# Reshaping a minibinder against ZapA

The target is ZapA, a cell division protein from Bacillota, and the binder is a helical miniprotein of 92 residues.

Target sequence: MEKEPDVTRVKVEICGENYYIKGSASEEYIKQLAKYVDQKMKLLLKLNPRLSRINLAVLTALNIADEYFKLKAEYEEFLELFDEEKSR

Starting design: GEEEEQELIEILARVFIRMLKRNAESAVRFIASLRQAAKGNPEKLEFLRKIIREVARRDRSGKIVANAYEIAKNSDDEILRELAAFIEETLQ

Predicted complex (target, then binder):
Amino acid sequence: MEKEPDVTRVKVEICGENYYIKGSASEEYIKQLAKYVDQKMKLLLKLNPRLSRINLAVLTALNIADEYFKLKAEYEEFLELFDEEKSR
Amino acid sequence: GEEEEQELIEILARVFIRMLKRNAESAVRFIASLRQAAKGNPEKLEFLRKIIREVARRDRSGKIVANAYEIAKNSDDEILRELAAFIEETLQ
């Protein structure tokens, strides 16, 4: 029978608003995530100052998803090239 | 051992060069992510430095490394600018 993991509760500020984040990750990691999202949102807001908060959040999520898929594609390329060079 | 490590460094350097030739901006982003993941681990950071030195050794004209450095240095992304500093420290 597995017990629930301990949870961490962290207050973070993202683009001018406070959030209370609960999770199993460390406080340091949660604050790192919040800082990353905050920087993305502030940049997007600067480029598009009239964005509603909800649209800003959606656009931020899309930008992060784009980064994820691009990094995943780069990793897949790395594995392909590594197999080729290792076989030489 | 030492021989196996050097062989791996040479393989990885050739891979990095091919990625940089194919799409320098994407490759720089990938390498920056490796440095970011290694942050706080001196052994992983030193391994990455060995690969970068091997890339520089193989880059006879210096154009591959110079282009990667300029992309990283001129980026709006702090993680990429940190890679530029890392490259500069590694190769000075």
């Amino acid at each position: 029978m597995e017990k629930e993991p301990d949870v961490t509760r962290v207050k973070v500020e993202i683009c001018g608003e406070n959030y209370y984040i609960k999770g199993s990750a460390s406080e340091e990691y949660i604050k790192q995530l919040a800082k990353y999202v905050d920087q993305k949102m502030k940049l997007l807001l600067k480029l598009n100052p009239r964005l509603s908060r909800i649209n800003l959040a959606v656009l931020t999520a899309l930008n992060i998803a784009d980064e994820y898929f691009k990094l995943k594609a780069e990793y897949e390329e790395f594995l392909e090239l590594f197999d080729e060079e290792k076989s030489r | 051992g030492e021989e196996e490590e050097q062989e791996l460094i040479e393989i990885l350097a050739r891979v990095f060069i091919r990625m940089l030739k194919r799409n320098a901006e994407s490759a720089v982003r990938f390498i920056a992510s490796l440095r970011q993941a290694a942050k706080g681990n001196p052994e992983k950071l030193e391994f990455l430095r060995k690969i970068i030195r091997e890339v520089a050794r193989r880059d006879r004209s210096g154009k591959i490394v110079a282009n990667a450095y300029e992309i990283a240095k001129n980026s709006d992304d702090e993680i990429l600018r940190e890679l530029a500093a890392f490259i500069e420290e590694t190769l000075q």

Every structure and every effect on binding here is a computer prediction, not a measurement.

The binder's first helix lies against a helical stretch near the target's C-terminus. Binder Leu8, Ile11, Leu12, Val15 and Met19 cover a hydrophobic patch formed by target Phe78, Leu81 and Phe82. Alongside it, binder Arg14 forms a salt bridge with target Glu85, Arg18 with Glu84 and Glu85, and Arg22 with Glu77. From helix 2, Phe30 rests against target Glu74, Tyr75 and Phe78, while Ile79 in helix 5 reaches target Tyr36.

Each trial makes substitutions in the best binder so far, called the reference, and is compared with it.

## Helix 1 and the target's aromatic patch

Trial 1. Does the Arg14→His variant retain less affinity than the starting design?

Prediction: Yes, it retains less. Histidine still touches target Glu85, but a hydrogen bond replaces the salt bridge. A shorter, mostly neutral side chain is probably a poorer partner for this acidic residue.

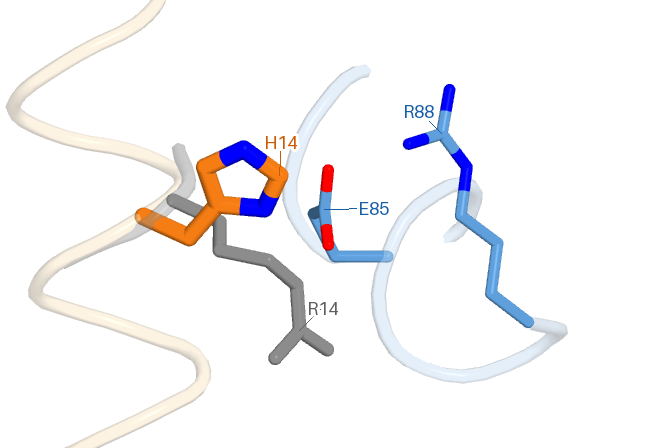
Arg14→His near target Glu85 and Arg88, with the old side chain gray, the new one orange and target residues blue. Throughout, dashed lines are the polar contacts of just the one model drawn; some don't hold up in repeat predictions, and the text doesn't count them.

Trial 2. With Leu12→Tyr and Arg14→Glu, does the binder still hold on as well as before?

Prediction: No, it holds on far less well. No reliable bound arrangement emerges, so explanations rest on the old contacts. Glutamate would face the like charge of target Glu85, and tyrosine may crowd the spot where leucine meets target Phe78 and Phe82.

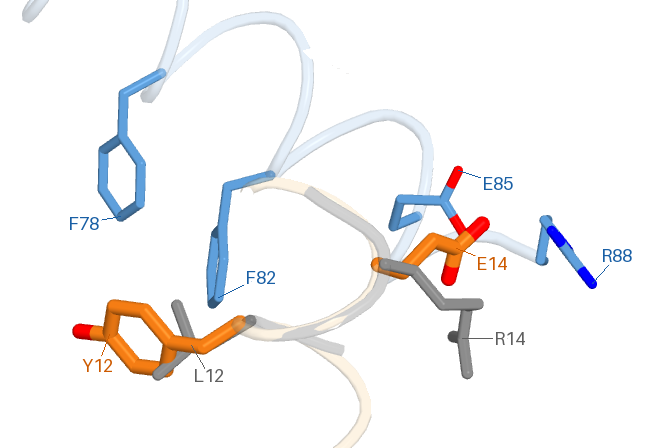
Leu12→Tyr and Arg14→Glu overlaid on the reference pose, with target Phe78, Phe82, Glu85 and Arg88.

Trial 3. Do Leu12→Phe, Val15→Leu and Arg18→Tyr make the binder stickier?

Prediction: No, far less sticky, and its position on the target becomes uncertain. Larger side chains at 12 and 15 may overfill the space against target Phe78 and Phe82, while tyrosine cannot replace the salt bridges of binder Arg18.

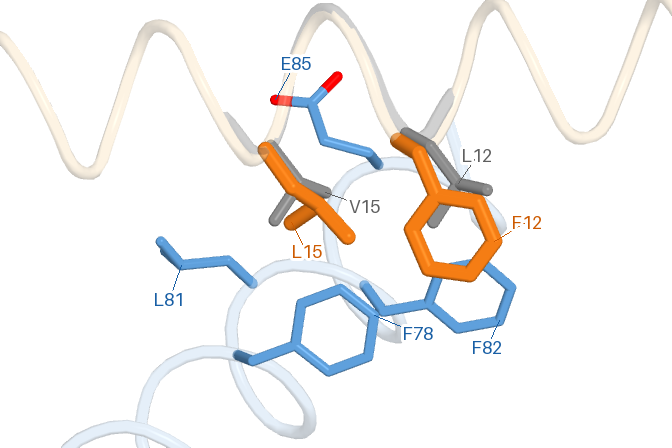
Val15→Leu and Leu12→Phe overlaid on the reference pose, with target Phe78, Leu81, Phe82 and Glu85.

Trial 4. Say we introduce Leu12→Thr and Gln36→Phe. Gain, loss, or no real change in binding?

Prediction: Gain. The smaller threonine keeps contact with target Phe78 but gives up Phe82, and binder Phe16 now meets Phe78 too. In helix 2, phenylalanine settles against target Gln32, which glutamine only grazes. Binder Glu78 also gains a salt bridge to target Lys35. Either substitution could be responsible, and both enter the reference.

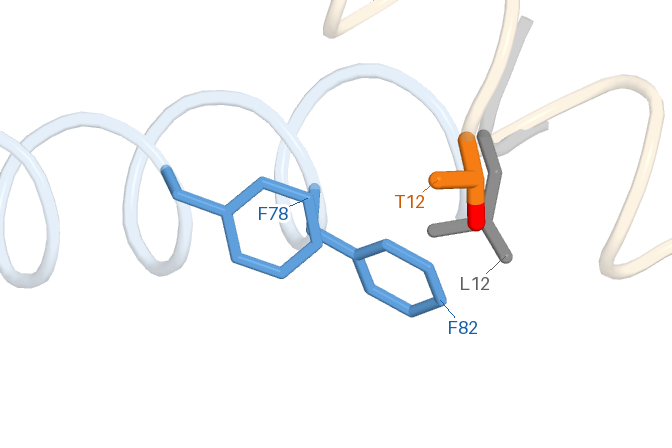
Leu12→Thr beside target Phe78 and Phe82.

## Around target Phe78 and the neighboring glutamates

Trial 5. Does a variant with Val15→Ala, Arg22→Gln and Lys63→Arg outperform the reference?

Prediction: No, it underperforms badly and cannot be placed with confidence. Alanine would fill less of the space among target Phe78, Leu81, Phe82 and Glu85, and glutamine lacks the charge to pair with target Glu77. Binder Lys63, in helix 4, has no consistent target contact, making it a less likely cause.

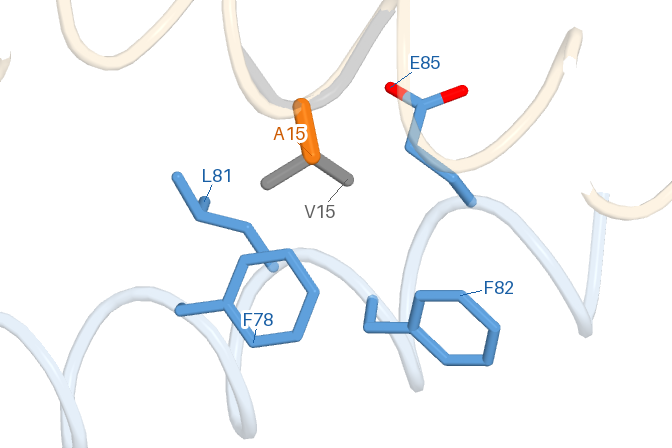
Val15→Ala overlaid on the reference pose, with target Phe78, Leu81, Phe82 and Glu85.

Trial 6. Does the binder retain less affinity with Arg22→His and Phe30→His?

Prediction: Yes, far less, with no well-defined complex. Histidine at 22 probably forfeits the salt bridge to target Glu77. At 30, it offers a smaller, more polar ring to target Tyr75 and Phe78. The two effects cannot be separated here.

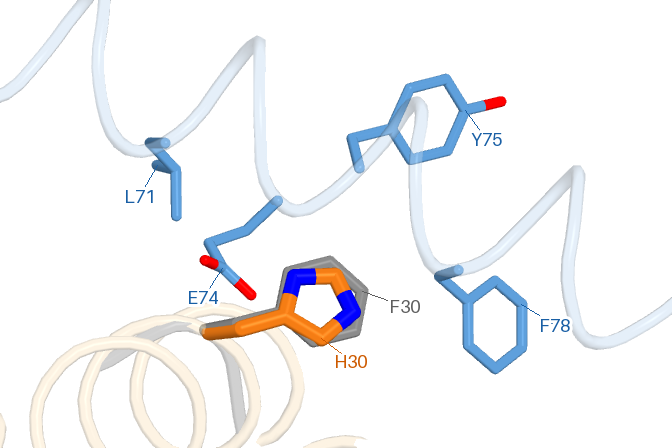
Phe30→His overlaid on the reference pose, with target Leu71, Glu74, Tyr75 and Phe78.

Trial 7. Does the Arg18→Ser variant still hold onto the target as well?

Prediction: No, far less well. This substitution alone leaves the binder's placement unresolved. Arginine lays its long stem against target Leu81 and pairs its charged tip with Glu84 and Glu85. Short, neutral serine can presumably do neither job.

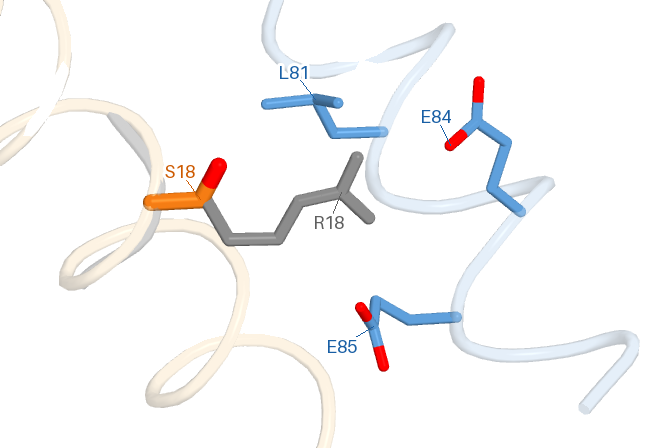
Arg18→Ser overlaid on the reference pose, with target Leu81, Glu84 and Glu85.

Trial 8. Do Arg22→Asn and Ile79→Arg make the binder stickier?

Prediction: No, much less sticky, and no dependable pose is found. Asparagine removes the charge facing target Glu77, while arginine puts a charge where isoleucine makes a hydrophobic contact with target Tyr36. Either could be costly.

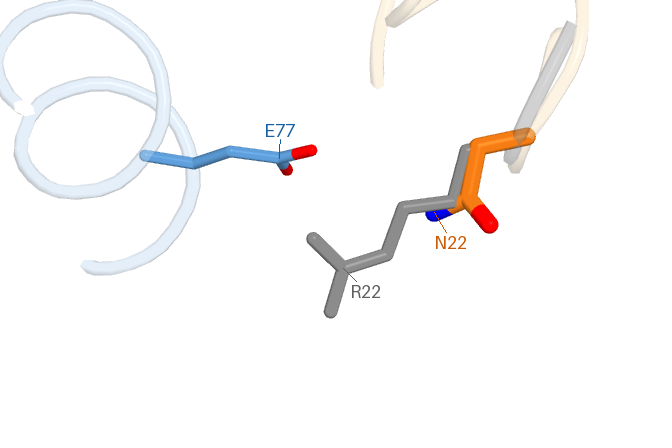
Arg22→Asn overlaid on the reference pose, with target Glu77.

Trial 9. Suppose we make Thr12→Ile and Arg18→His. Gain, loss, or no real change?

Prediction: A large loss. Isoleucine touches target Phe78 just as threonine does, but histidine loses both salt bridges and only brushes target Leu81. Contacts with target Gln32, Lys35 and Lys86 also disappear. Given trial 7, losing Arg18 is the likelier cause.

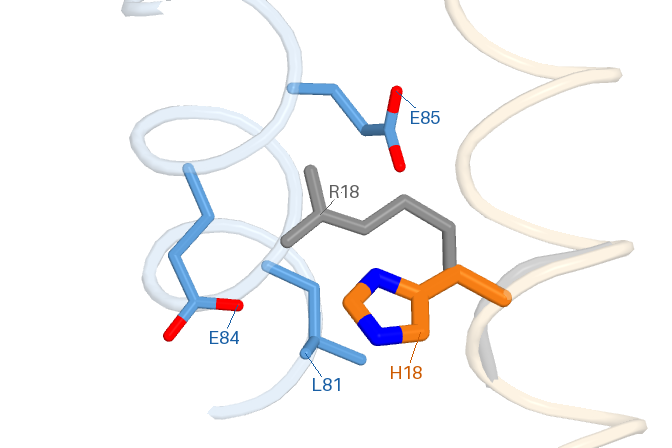
Arg18→His near target Leu81, Glu84 and Glu85, with the reference overlaid on the variant's pose.

## From helix 2 to helix 5

Trial 10. Does the Lys39→Val variant outperform the reference?

Prediction: No, they perform alike. In this binder loop, lysine skims target Gln32, whereas valine sits against Glu28, Tyr29 and Gln32. Binder Phe36 and Asp77 also gain contacts, though Glu78 loses a hydrogen bond to target Gln39. The added contacts bring no clear benefit, and Lys39 stays.

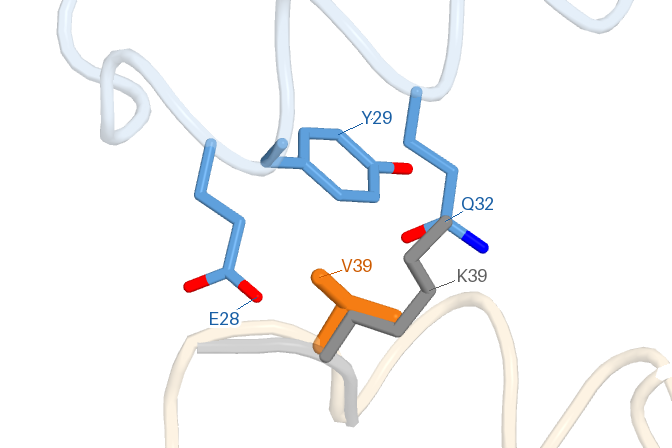
Lys39→Val near target Glu28, Tyr29 and Gln32, with the reference overlaid on the variant's pose.

Trial 11. Does the binder retain less affinity with Ala27→Gly, Ser33→Ala and Ala84→Gly?

Prediction: No, it holds more. In helix 2, alanine keeps serine's contact with target Leu71 and may suit that nonpolar neighbor better. Position 27 loses a faint touch on target Glu74, and position 84 in helix 5 stays off the interface. Elsewhere, binder Ser26 gains a hydrogen bond to target Glu74, Arg14 gains one to the Glu85 backbone, and Met19 reaches Glu77. No single substitution can be credited, and all three carry forward.

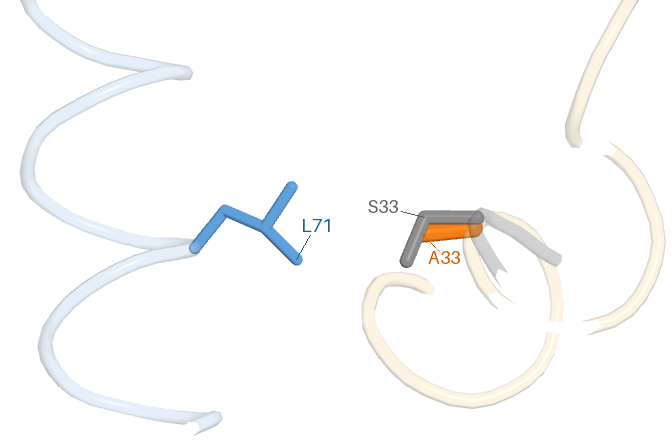
Ser33→Ala beside target Leu71.

Trial 12. Does the Leu80→Glu variant still hold on as well as before?

Prediction: Yes, and even better. Neither side chain at this helix 5 position makes a lasting contact with the target, so the contacts do not explain the gain. Glu80 joins the reference.

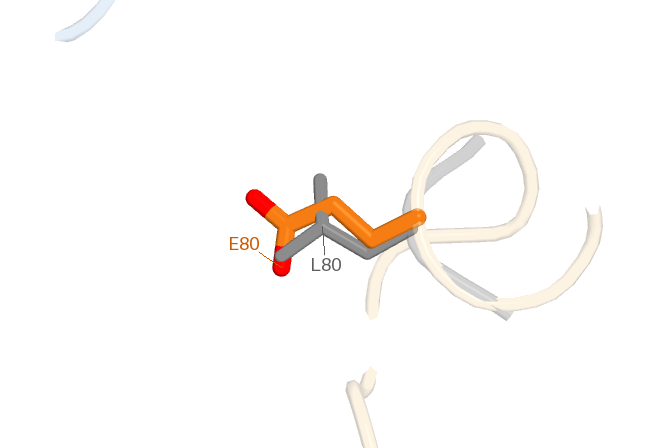
Leu80→Glu, with no target residue close enough to draw.

Trial 13. Do Ala38→Val, Glu70→Asp and Asp77→Ser make the binder stickier?

Prediction: No, less sticky. Positions 38 and 70, in helices 2 and 4, have no regular target contact before or after. Loop residue Asp77 hydrogen-bonds to target Tyr36 and forms a salt bridge with Lys40, and serine loses both. That plausibly outweighs any relief from the like charge of nearby target Glu67.

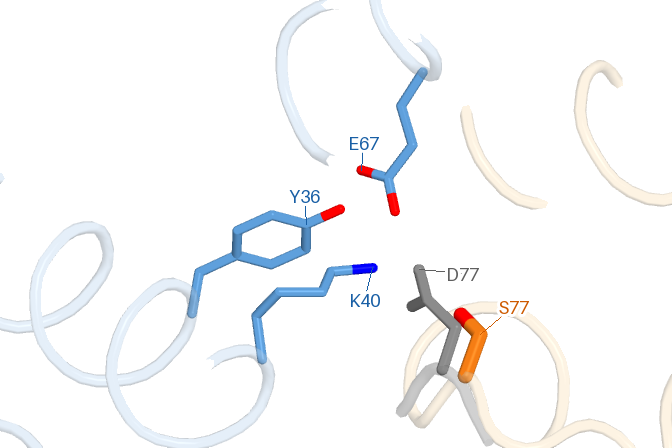
Asp77→Ser near target Tyr36, Lys40 and Glu67.

## Binder positions 14 and 30

Trial 14. Say we introduce Arg14→Phe. Gain, loss, or no real change?

Prediction: Loss. The ring still leans on target Glu85 but makes neither the salt bridge nor the backbone hydrogen bond. Binder Val15 loses its contact with Glu85, Arg18 its salt bridge to it, and Asp77 its hydrogen bond to target Tyr36. As with histidine, contact without charge seems insufficient.

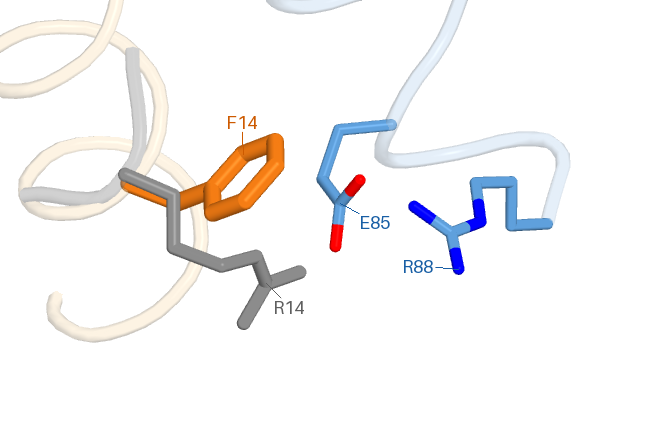
Arg14→Phe near target Glu85 and Arg88.

Trial 15. Does a variant with Arg14→Tyr, Phe16→Ile and Phe30→Leu outperform the reference?

Prediction: No, it falls far short. Tyrosine touches target Glu85 without arginine's polar bonds, and isoleucine loses the contact with target Phe78. Binder Val15 slips off Glu85, and Arg18 loses its Leu81 contact and Glu85 salt bridge. Leucine at 30 keeps phenylalanine's partners, so the contacts point more toward positions 14 and 16.

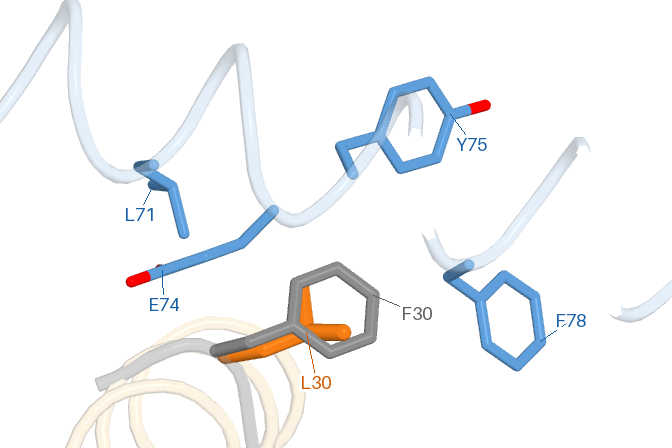
Phe30→Leu near target Leu71, Glu74, Tyr75 and Phe78.

Trial 16. Does the binder retain less affinity with Arg14→Ile, Phe30→Lys and Glu78→Met?

Prediction: Yes, far less, and the complex is too uncertain to read. Isoleucine cannot pair with target Glu85, and lysine would bring a charge against target Tyr75 and Phe78. In helix 5, methionine would give up glutamate's polar bonds to target Lys35 and Gln39. All three may contribute.

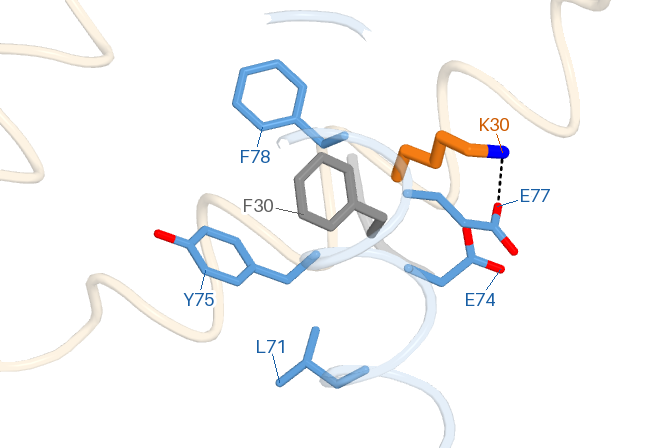
Phe30→Lys with target Leu71, Glu74, Tyr75, Glu77 and Phe78.

## The whole interface

The best design is the reference from trial 12, carrying Leu12→Thr, Ala27→Gly, Ser33→Ala, Gln36→Phe, Leu80→Glu and Ala84→Gly. It is predicted to bind far better than the start, through a confidently modelled interface.

Final design: GEEEEQELIEITARVFIRMLKRNAESGVRFIAALRFAAKGNPEKLEFLRKIIREVARRDRSGKIVANAYEIAKNSDDEIERELGAFIEETLQ

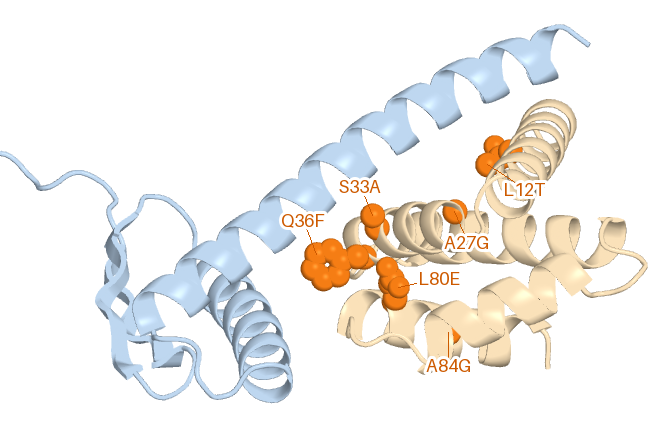
The final complex, with the target pale blue, the binder pale orange and side chains that differ from the start as orange spheres.

The predictions favor a hydrophobic center bordered by positive charge. Binder Val15 and Phe30, supported by Leu8, Ile11, Phe16 and Met19, cover target Tyr75, Phe78, Leu81 and Phe82. Arginines at 14, 18 and 22 meet target Glu77, Glu84 and Glu85. Single substitutions support keeping Arg14 and especially Arg18, while the case for Val15, Arg22 and Phe30 rests on combined changes.

At the edge, the favored designs keep acidic residues at binder 77 and 78 opposite target Lys40 and Lys35, and Ile79 against target Tyr36. Thr12, Ala33, Phe36 and the two glycines are favored only as parts of groups, and Glu80 helps for reasons the contacts do not reveal.

The predictions argue against removing the arginines, placing aromatic rings at 12, resizing Val15, or making position 30 polar or charged.